# Substitutions in a minibinder against a MerR family protein

The target was a MerR HTH family regulatory protein from Micrococcaceae.

Target sequence: METSTFLKTMDEVSKMTRIPLATLRFYRHLGSKGPKSALIGGRVMYREQDVIDWVNAAFDSVSK

Starting binder sequence: SMEVDRLRRRLAELEPEAIAKRAQLKAELKALGGQPHPAKEELLGDVEAALELIAQFKKMSDAEQAPMVAGLVSFTESIVTQ

This is the structural model for those sequences.
């Protein structure tokens, strides 16, 4: 339970970021977009901090 | 360009294969009686995403299609070959 709070499913990332799930799956395939991910137990998982860093990087590139 | 047009045609060829793959995976998961199968579930999610993006792609202008068509073909090819 506690370990699952820092690991997010793609569905949870979609809800957190408001980015459509199909877009996140496409970004993962491209490899050059989207937050870092890993296969854990055959499921795509994200570290919450990596999602936050990815979002922040997008804002940082525009705000300059 | 000729390369973008070729990729559009390839994507049109892949769409029915992705539709068939979606039906295949749904049937396989149903046959498991609710038993989890993470790899098939992830692949089904990717197939559904590819079909959704193909539907959106068809509504885009030529200029909007050009930068994404290669990636979408690659994505769709990857799911139909698994």
């Amino acid at each position: 339970m506690e370990t699952s709070t820092f690991l997010k499913t793609m569905d949870e990332v979609s809800k957190m970021t408001r980015i459509p799930l199909a877009t996140l799956r496409f970004y993962r395939h491209l490899g050059s977009k989207g937050p870092k991910s890993a296969l854990i137990g055959g499921r795509v998982m994200y570290r919450e901090q990596d999602v936050i860093d990815w979002v922040n990087a997008a804002f940082d590139s525009v705000s300059k | 360009s000729m390369e973008v047009d070729r990729l559009r045609r390839r994507l049109a060829e892949l769409e029915p294969e992705a539709i068939a793959k979606r039906a295949q995976l749904k049937a396989e998961l149903k046959a498991l009686g609710g038993q989890p199968h993470p790899a098939k579930e992830e692949l089904l999610g990717d197939v559904e995403a590819a079909l959704e993006l193909i539907a959106q792609f068809k509504k885009m202008s030529d200029a909007e299609q050009a930068p994404m068509v290669a990636g979408l073909v690659s994505f769709t090819e990857s799911i139909v070959t698994q």

Every structure and outcome here was computed, and none was measured in a laboratory.

Trial 1. The binder substitutions were proline 38 to aspartate, glutamate 42 to aspartate and leucine 53 to valine. Pro38 had rested against target Gly42 and Arg43, and Leu53 against target Ala22 and Phe26. Glu42 had formed a salt bridge with target Arg25, touched Arg43 and hydrogen-bonded to the Val44 backbone. Against the starting design, the variant lost heavily on predicted affinity. Val53 kept its partners, but Asp38 had no lasting contact, Asp42 held only Arg25, and binder Glu41 lost its salt bridge to Arg43. Aspartate may have been too short to span the target's helix and strand.

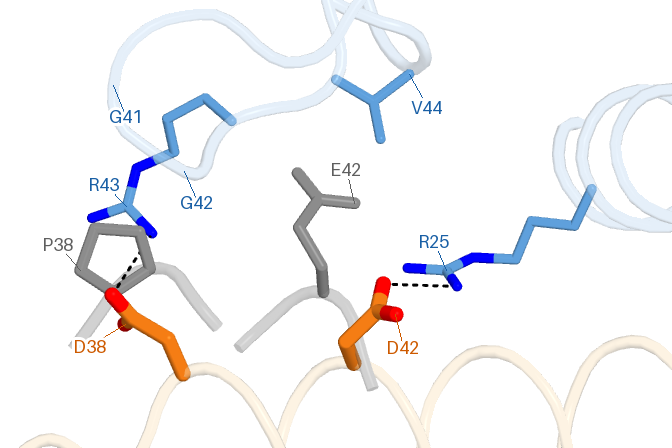
Glutamate 42 to aspartate and proline 38 to aspartate near target Arg25, Arg43 and Val44, with old side chains gray, new ones orange and target residues blue. Throughout, dashed lines are the polar contacts of just the one model drawn; the discussion ignores those that don't recur across predictions.

Trial 2. Binder alanine 49 went to phenylalanine, serine 74 to methionine and phenylalanine 75 to glutamine. Ala49, on helix 2, had touched target Ala22 and Arg25. On helix 3, Ser74 had hydrogen-bonded to target His29, while Phe75 lay against Arg25, Phe26 and His29. The binder was now predicted to bind far less readily. It could not be placed reliably on the target, so crowding at position 49 and lost nonpolar contact at 75 were only possible causes.

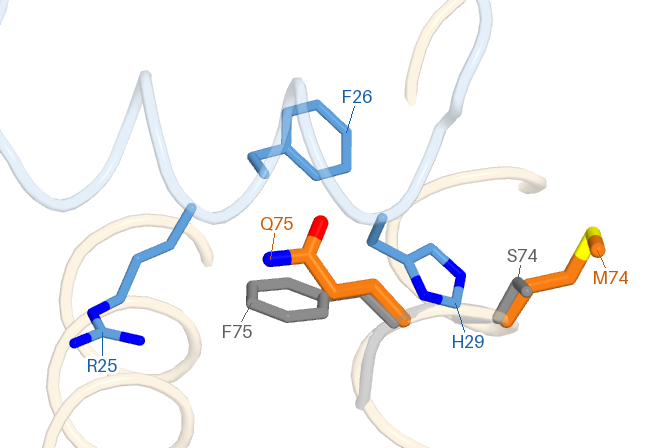
Phenylalanine 75 to glutamine and serine 74 to methionine, overlaid on the earlier pose beside target Arg25, Phe26 and His29.

Trial 3. This trial changed binder glutamate 41 to methionine, glutamate 52 to leucine and phenylalanine 75 to leucine. Glu41 had paired with target Arg43, Glu52 had touched target Ala22, and Phe75 had covered the patch around target Phe26. Predicted affinity worsened sharply. No dependable complex emerged, though losing a salt bridge and an aromatic ring together may have been costly.

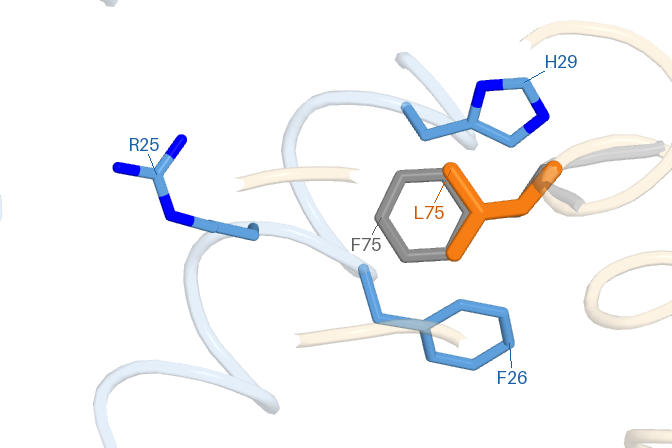
Phenylalanine 75 to leucine beside target Arg25, Phe26 and His29.

Trial 4. Next came binder glutamate 52 to threonine, glycine 71 to alanine and phenylalanine 75 to methionine. Glu52 had met target Ala22, Gly71 had grazed target Phe26, His29 and Leu30, and Phe75 had a backbone hydrogen bond with His29. The set left predicted binding about the same and was not kept. Thr52 still touched Ala22, Ala71 met Phe26, and Met75 covered the same residues as the ring, although the hydrogen bonds from positions 74 and 75 to His29 disappeared. Flexible, nonpolar methionine probably stood in for phenylalanine, perhaps helped by Ala71.

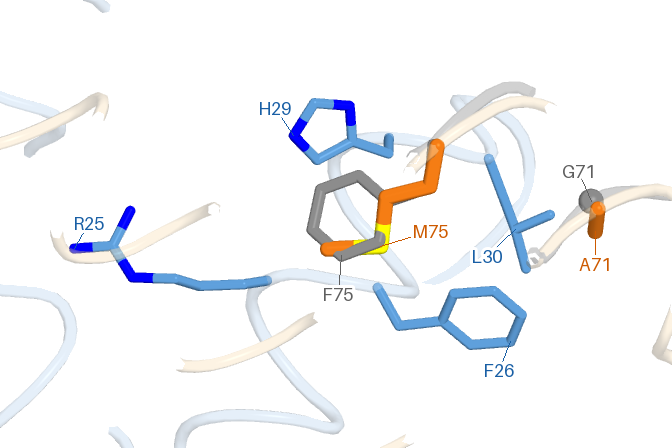
Phenylalanine 75 to methionine and glycine 71 to alanine beside target Arg25, Phe26, His29 and Leu30.

Trial 5. Binder glutamate 13 went to lysine, glutamine 24 to alanine and methionine 68 to arginine. The first two, on helix 1, had no regular target contact, while Met68 had leaned on target Phe26. With these substitutions, the binder was expected to bind more tightly, and it became the running best. None of the new residues consistently touched the target, so the contacts did not explain the gain.

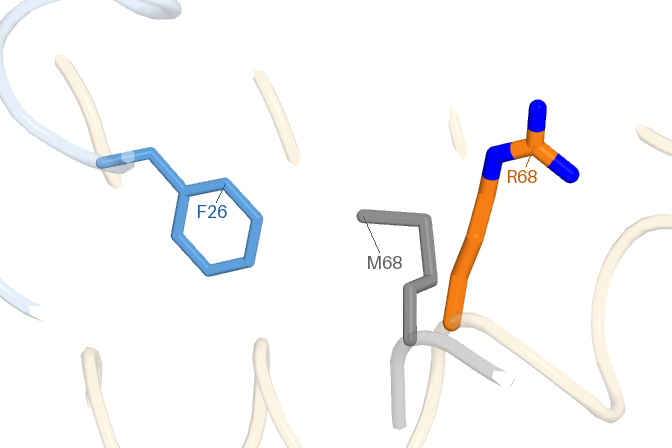
Methionine 68 to arginine, shown with target Phe26.

Trial 6. The binder substitutions were glutamine 35 to glutamate, proline 38 to asparagine and glycine 45 to lysine. Gln35, in a loop, had no lasting partner, Pro38 had met target Gly42 and Arg43, and Gly45 had skimmed target Arg25. Against the running best, the variant tied on predicted affinity and was set aside. Glu35 stayed unengaged, Asn38 added hydrogen bonds to target Arg43 and the Gly41 backbone, and binder Glu42 gained a salt bridge to Arg43. Lys45 lay against Arg25, but its positive charge near both arginines may have cancelled those gains.

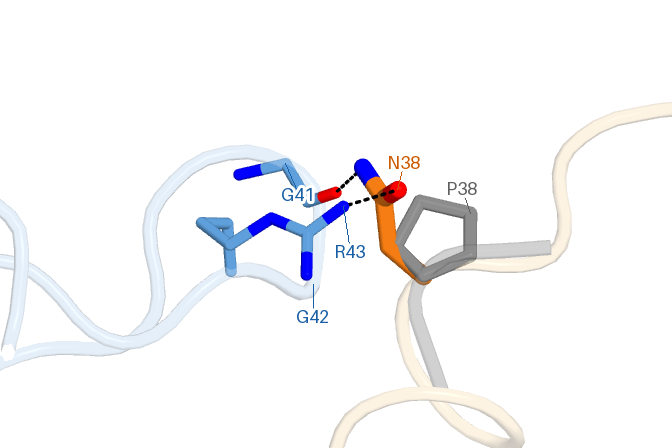
Proline 38 to asparagine beside target Gly41, Gly42 and Arg43.

Trial 7. This trial changed binder alanine 49 to leucine, glycine 71 to tyrosine and phenylalanine 75 to threonine. Ala49 had faced target Ala22 and Arg25, while Gly71 had brushed target Phe26 and Phe75 had pressed against it. The modelled binder now bound much less readily. Its placement was uncertain, but added bulk at the small positions or the missing ring could have spoiled the fit.

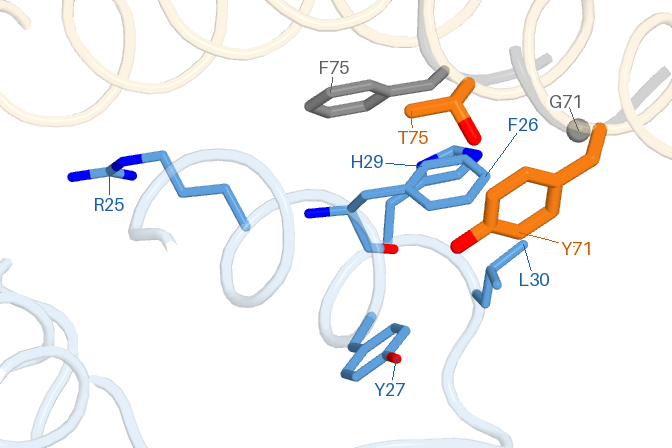
Glycine 71 to tyrosine and phenylalanine 75 to threonine, overlaid on the earlier pose near target Phe26, His29 and Leu30.

Trial 8. Binder glutamate 42 went to lysine, glutamate 52 to leucine and phenylalanine 75 to tryptophan. The old residues' target partners had included Arg25, Ala22 and Phe26, respectively. Computed affinity fell steeply. There was no trustworthy arrangement to inspect, but lysine would plausibly repel the arginine that glutamate had attracted.

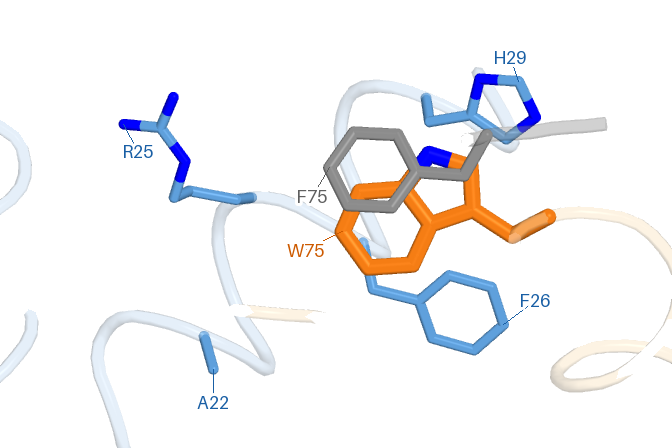
Phenylalanine 75 to tryptophan beside target Ala22, Arg25, Phe26 and His29.

Trial 9. Next were binder aspartate 46 to glycine, glycine 71 to glutamate and leucine 72 to methionine. Asp46 had formed a salt bridge with target Arg25, and the others had only grazed target Phe26. Together they hurt predicted binding badly. Glu71 reached target Phe26 and Leu30 and paired with target Lys33, while Met72 made no regular contact. Gly46 scarcely reached Arg25, and binder Glu42 lost its Arg43 contact and Val44 hydrogen bond. Weakening this acidic anchor probably outweighed the new salt bridge.

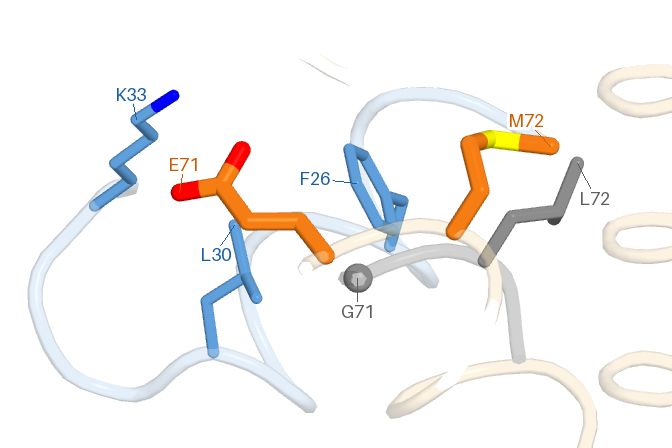
Glycine 71 to glutamate and leucine 72 to methionine, shown with target Phe26, Leu30 and Lys33.

Trial 10. The binder substitutions were glutamate 42 to aspartate, alanine 49 to glycine and phenylalanine 75 to tyrosine. All the old residues had contacted target Arg25. With these changes, the binder was expected to bind far less tightly. No reliable contacts could be read. A shorter acid, a helix-loosening glycine and an added hydroxyl were each plausible causes.

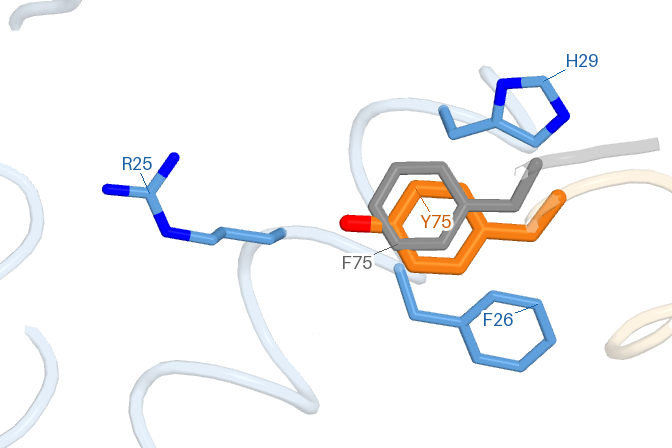
Phenylalanine 75 to tyrosine beside target Arg25, Phe26 and His29.

Trial 11. Binder proline 38 went to tyrosine, glutamate 52 to lysine and leucine 72 to tyrosine. On the target, Pro38 had touched Gly42 and Arg43, Glu52 had met Ala22, and Leu72 had brushed Phe26. Against the running best, the variant lost on predicted affinity. Tyr38 and Lys52 kept the old partners and Tyr72 settled against Phe26, so the contacts left the loss unexplained.

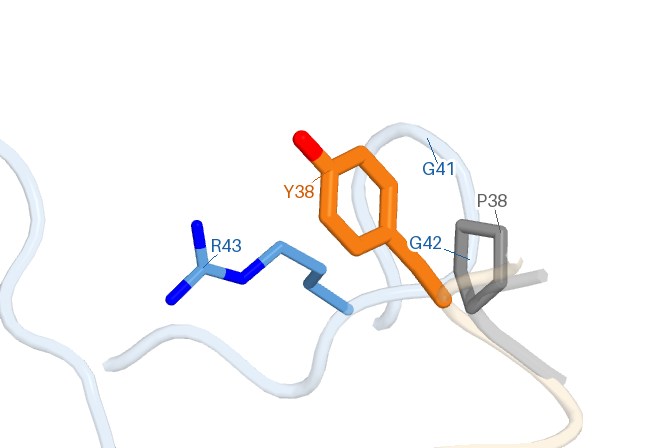
Proline 38 to tyrosine beside target Gly41, Gly42 and Arg43.

Trial 12. This trial changed binder proline 36 to phenylalanine, alanine 49 to lysine and phenylalanine 75 to threonine. Pro36, in a loop, had skimmed target Arg43, and the others had both touched target Arg25. The binder was now predicted to engage far less readily. Its position was unresolved, though lysine beside Arg25 or the loss of the ring may have been responsible.

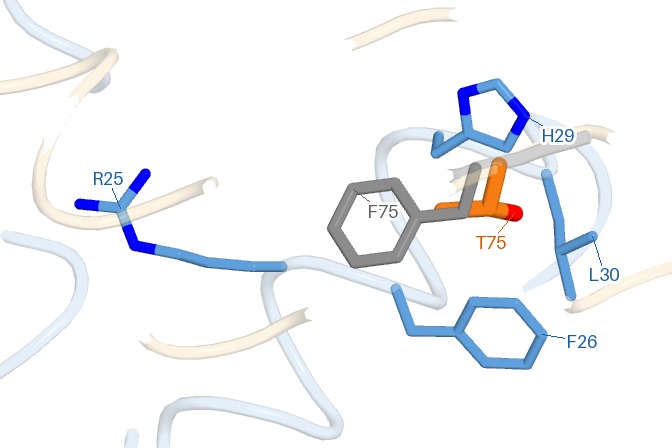
Phenylalanine 75 to threonine, overlaid on the earlier pose near target Arg25, Phe26, His29 and Leu30.

Trial 13. Binder proline 38 went to glutamine, glutamate 52 to tryptophan and phenylalanine 75 to serine. The old residues had lain against target Arg43, Ala22 and the Phe26 patch, respectively. Predicted affinity worsened greatly. No credible complex formed, possibly because small, polar serine could not cover that patch.

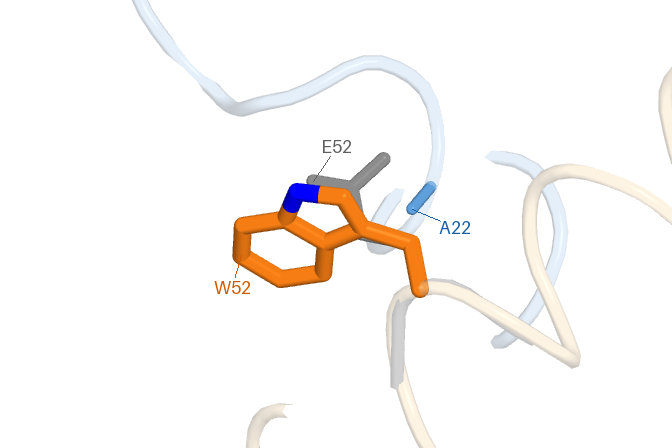
Glutamate 52 to tryptophan, overlaid on the earlier pose beside target Ala22.

Trial 14. Next came binder proline 36 to arginine, glutamate 52 to arginine and leucine 53 to isoleucine. Pro36 had grazed target Arg43, the others had touched target Ala22, and Leu53 also met target Phe26. The combination severely hurt predicted binding. With no dependable structure, added positive charge facing an arginine-bearing site and altered branching at position 53 remained guesses.

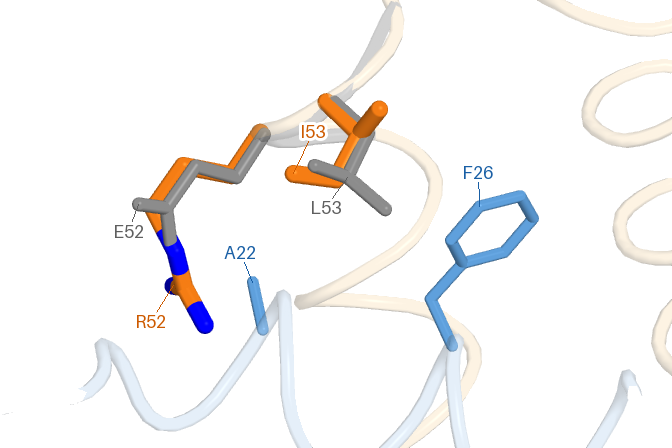
Leucine 53 to isoleucine and glutamate 52 to arginine, overlaid on the earlier pose beside target Ala22 and Phe26.

Trial 15. The binder substitutions were proline 16 to lysine, isoleucine 19 to lysine and glycine 45 to leucine. The first two, on helix 1, had no lasting target contact, and Gly45 had only brushed target Arg25. With these changes, the binder was expected to bind more tightly, and it became the running best. The lysines stayed off the interface, Leu45 lay against Arg25, and binder Glu42 lost its backbone hydrogen bond with that arginine. Leucine may have supplied contact without the repulsion of lysine at 45. Replacing proline and glycine may also have steadied the helices, so no single substitution could be credited.

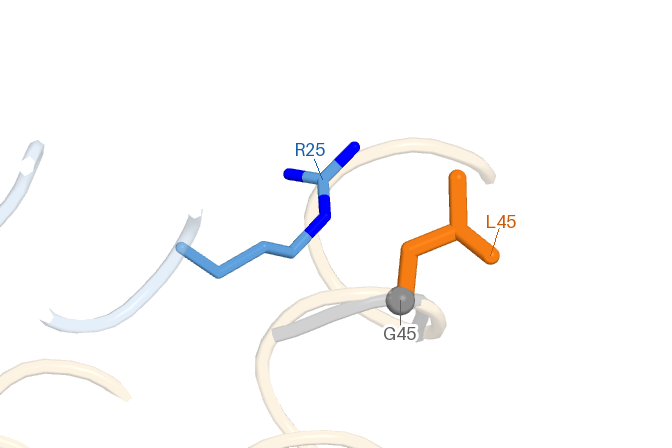
Glycine 45 to leucine beside target Arg25.

Trial 16. Binder proline 38 went to glutamine, glutamate 42 to tyrosine and leucine 53 to tyrosine. On the target, Pro38 had met Gly42 and Arg43, Glu42 had linked Arg25 and Val44, and Leu53 had touched Ala22 and Phe26. Against the running best, the variant lost by a wide margin on predicted affinity. It had no reliable placement, perhaps because the salt bridge was gone and the rings were too bulky.

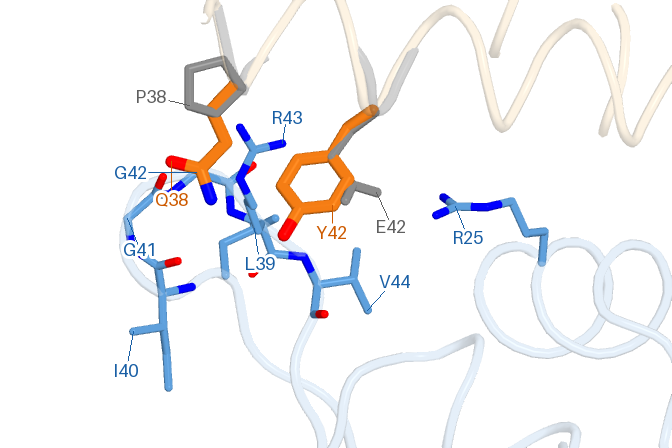
Glutamate 42 to tyrosine and proline 38 to glutamine, overlaid on the earlier pose near target Arg25, Gly42, Arg43 and Val44.

The best design overall came from trial 15 and was predicted to bind better than the start. It carried Lys13, Ala24 and Arg68 from trial 5, plus Lys16, Lys19 and Leu45.

Final binder sequence: SMEVDRLRRRLAKLEKEAKAKRAALKAELKALGGQPHPAKEELLLDVEAALELIAQFKKMSDAEQAPRVAGLVSFTESIVTQ

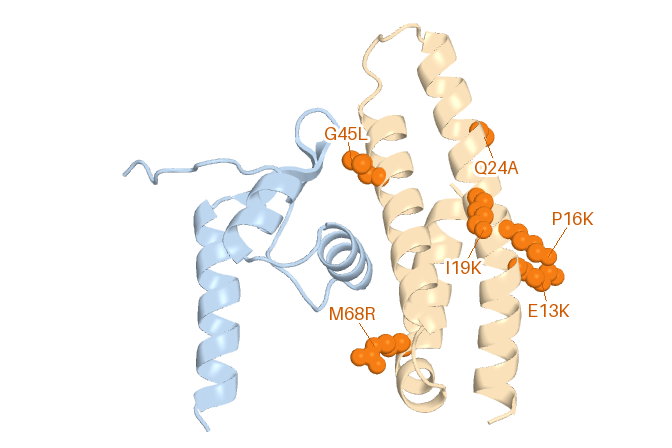
The whole final complex, with the target pale blue, the binder pale orange and side chains that differ from the start as orange spheres.

The predictions favored a binder that met target Arg25 and Arg43 with acids on helix 2: Glu41, Asp46 and a Glu42 long enough to reach the target's Val44 backbone. Around them, the best design had Pro38 by the target's loop and strand, nonpolar Leu45 against Arg25, small Ala49, and Glu52 and Leu53 over target Ala22. On helix 3, Phe75 covered target Arg25, Phe26 and His29, while Ser74 and Ser78 hydrogen-bonded to His29. Methionine was the only replacement at 75 in a variant that held its predicted affinity.

The predictions disfavored variants that shortened or removed those acids, or replaced Ala49 or Leu53, and positive charge near the target's arginines never accompanied a gain. Because substitutions always came in groups, each of these preferences remained an inference.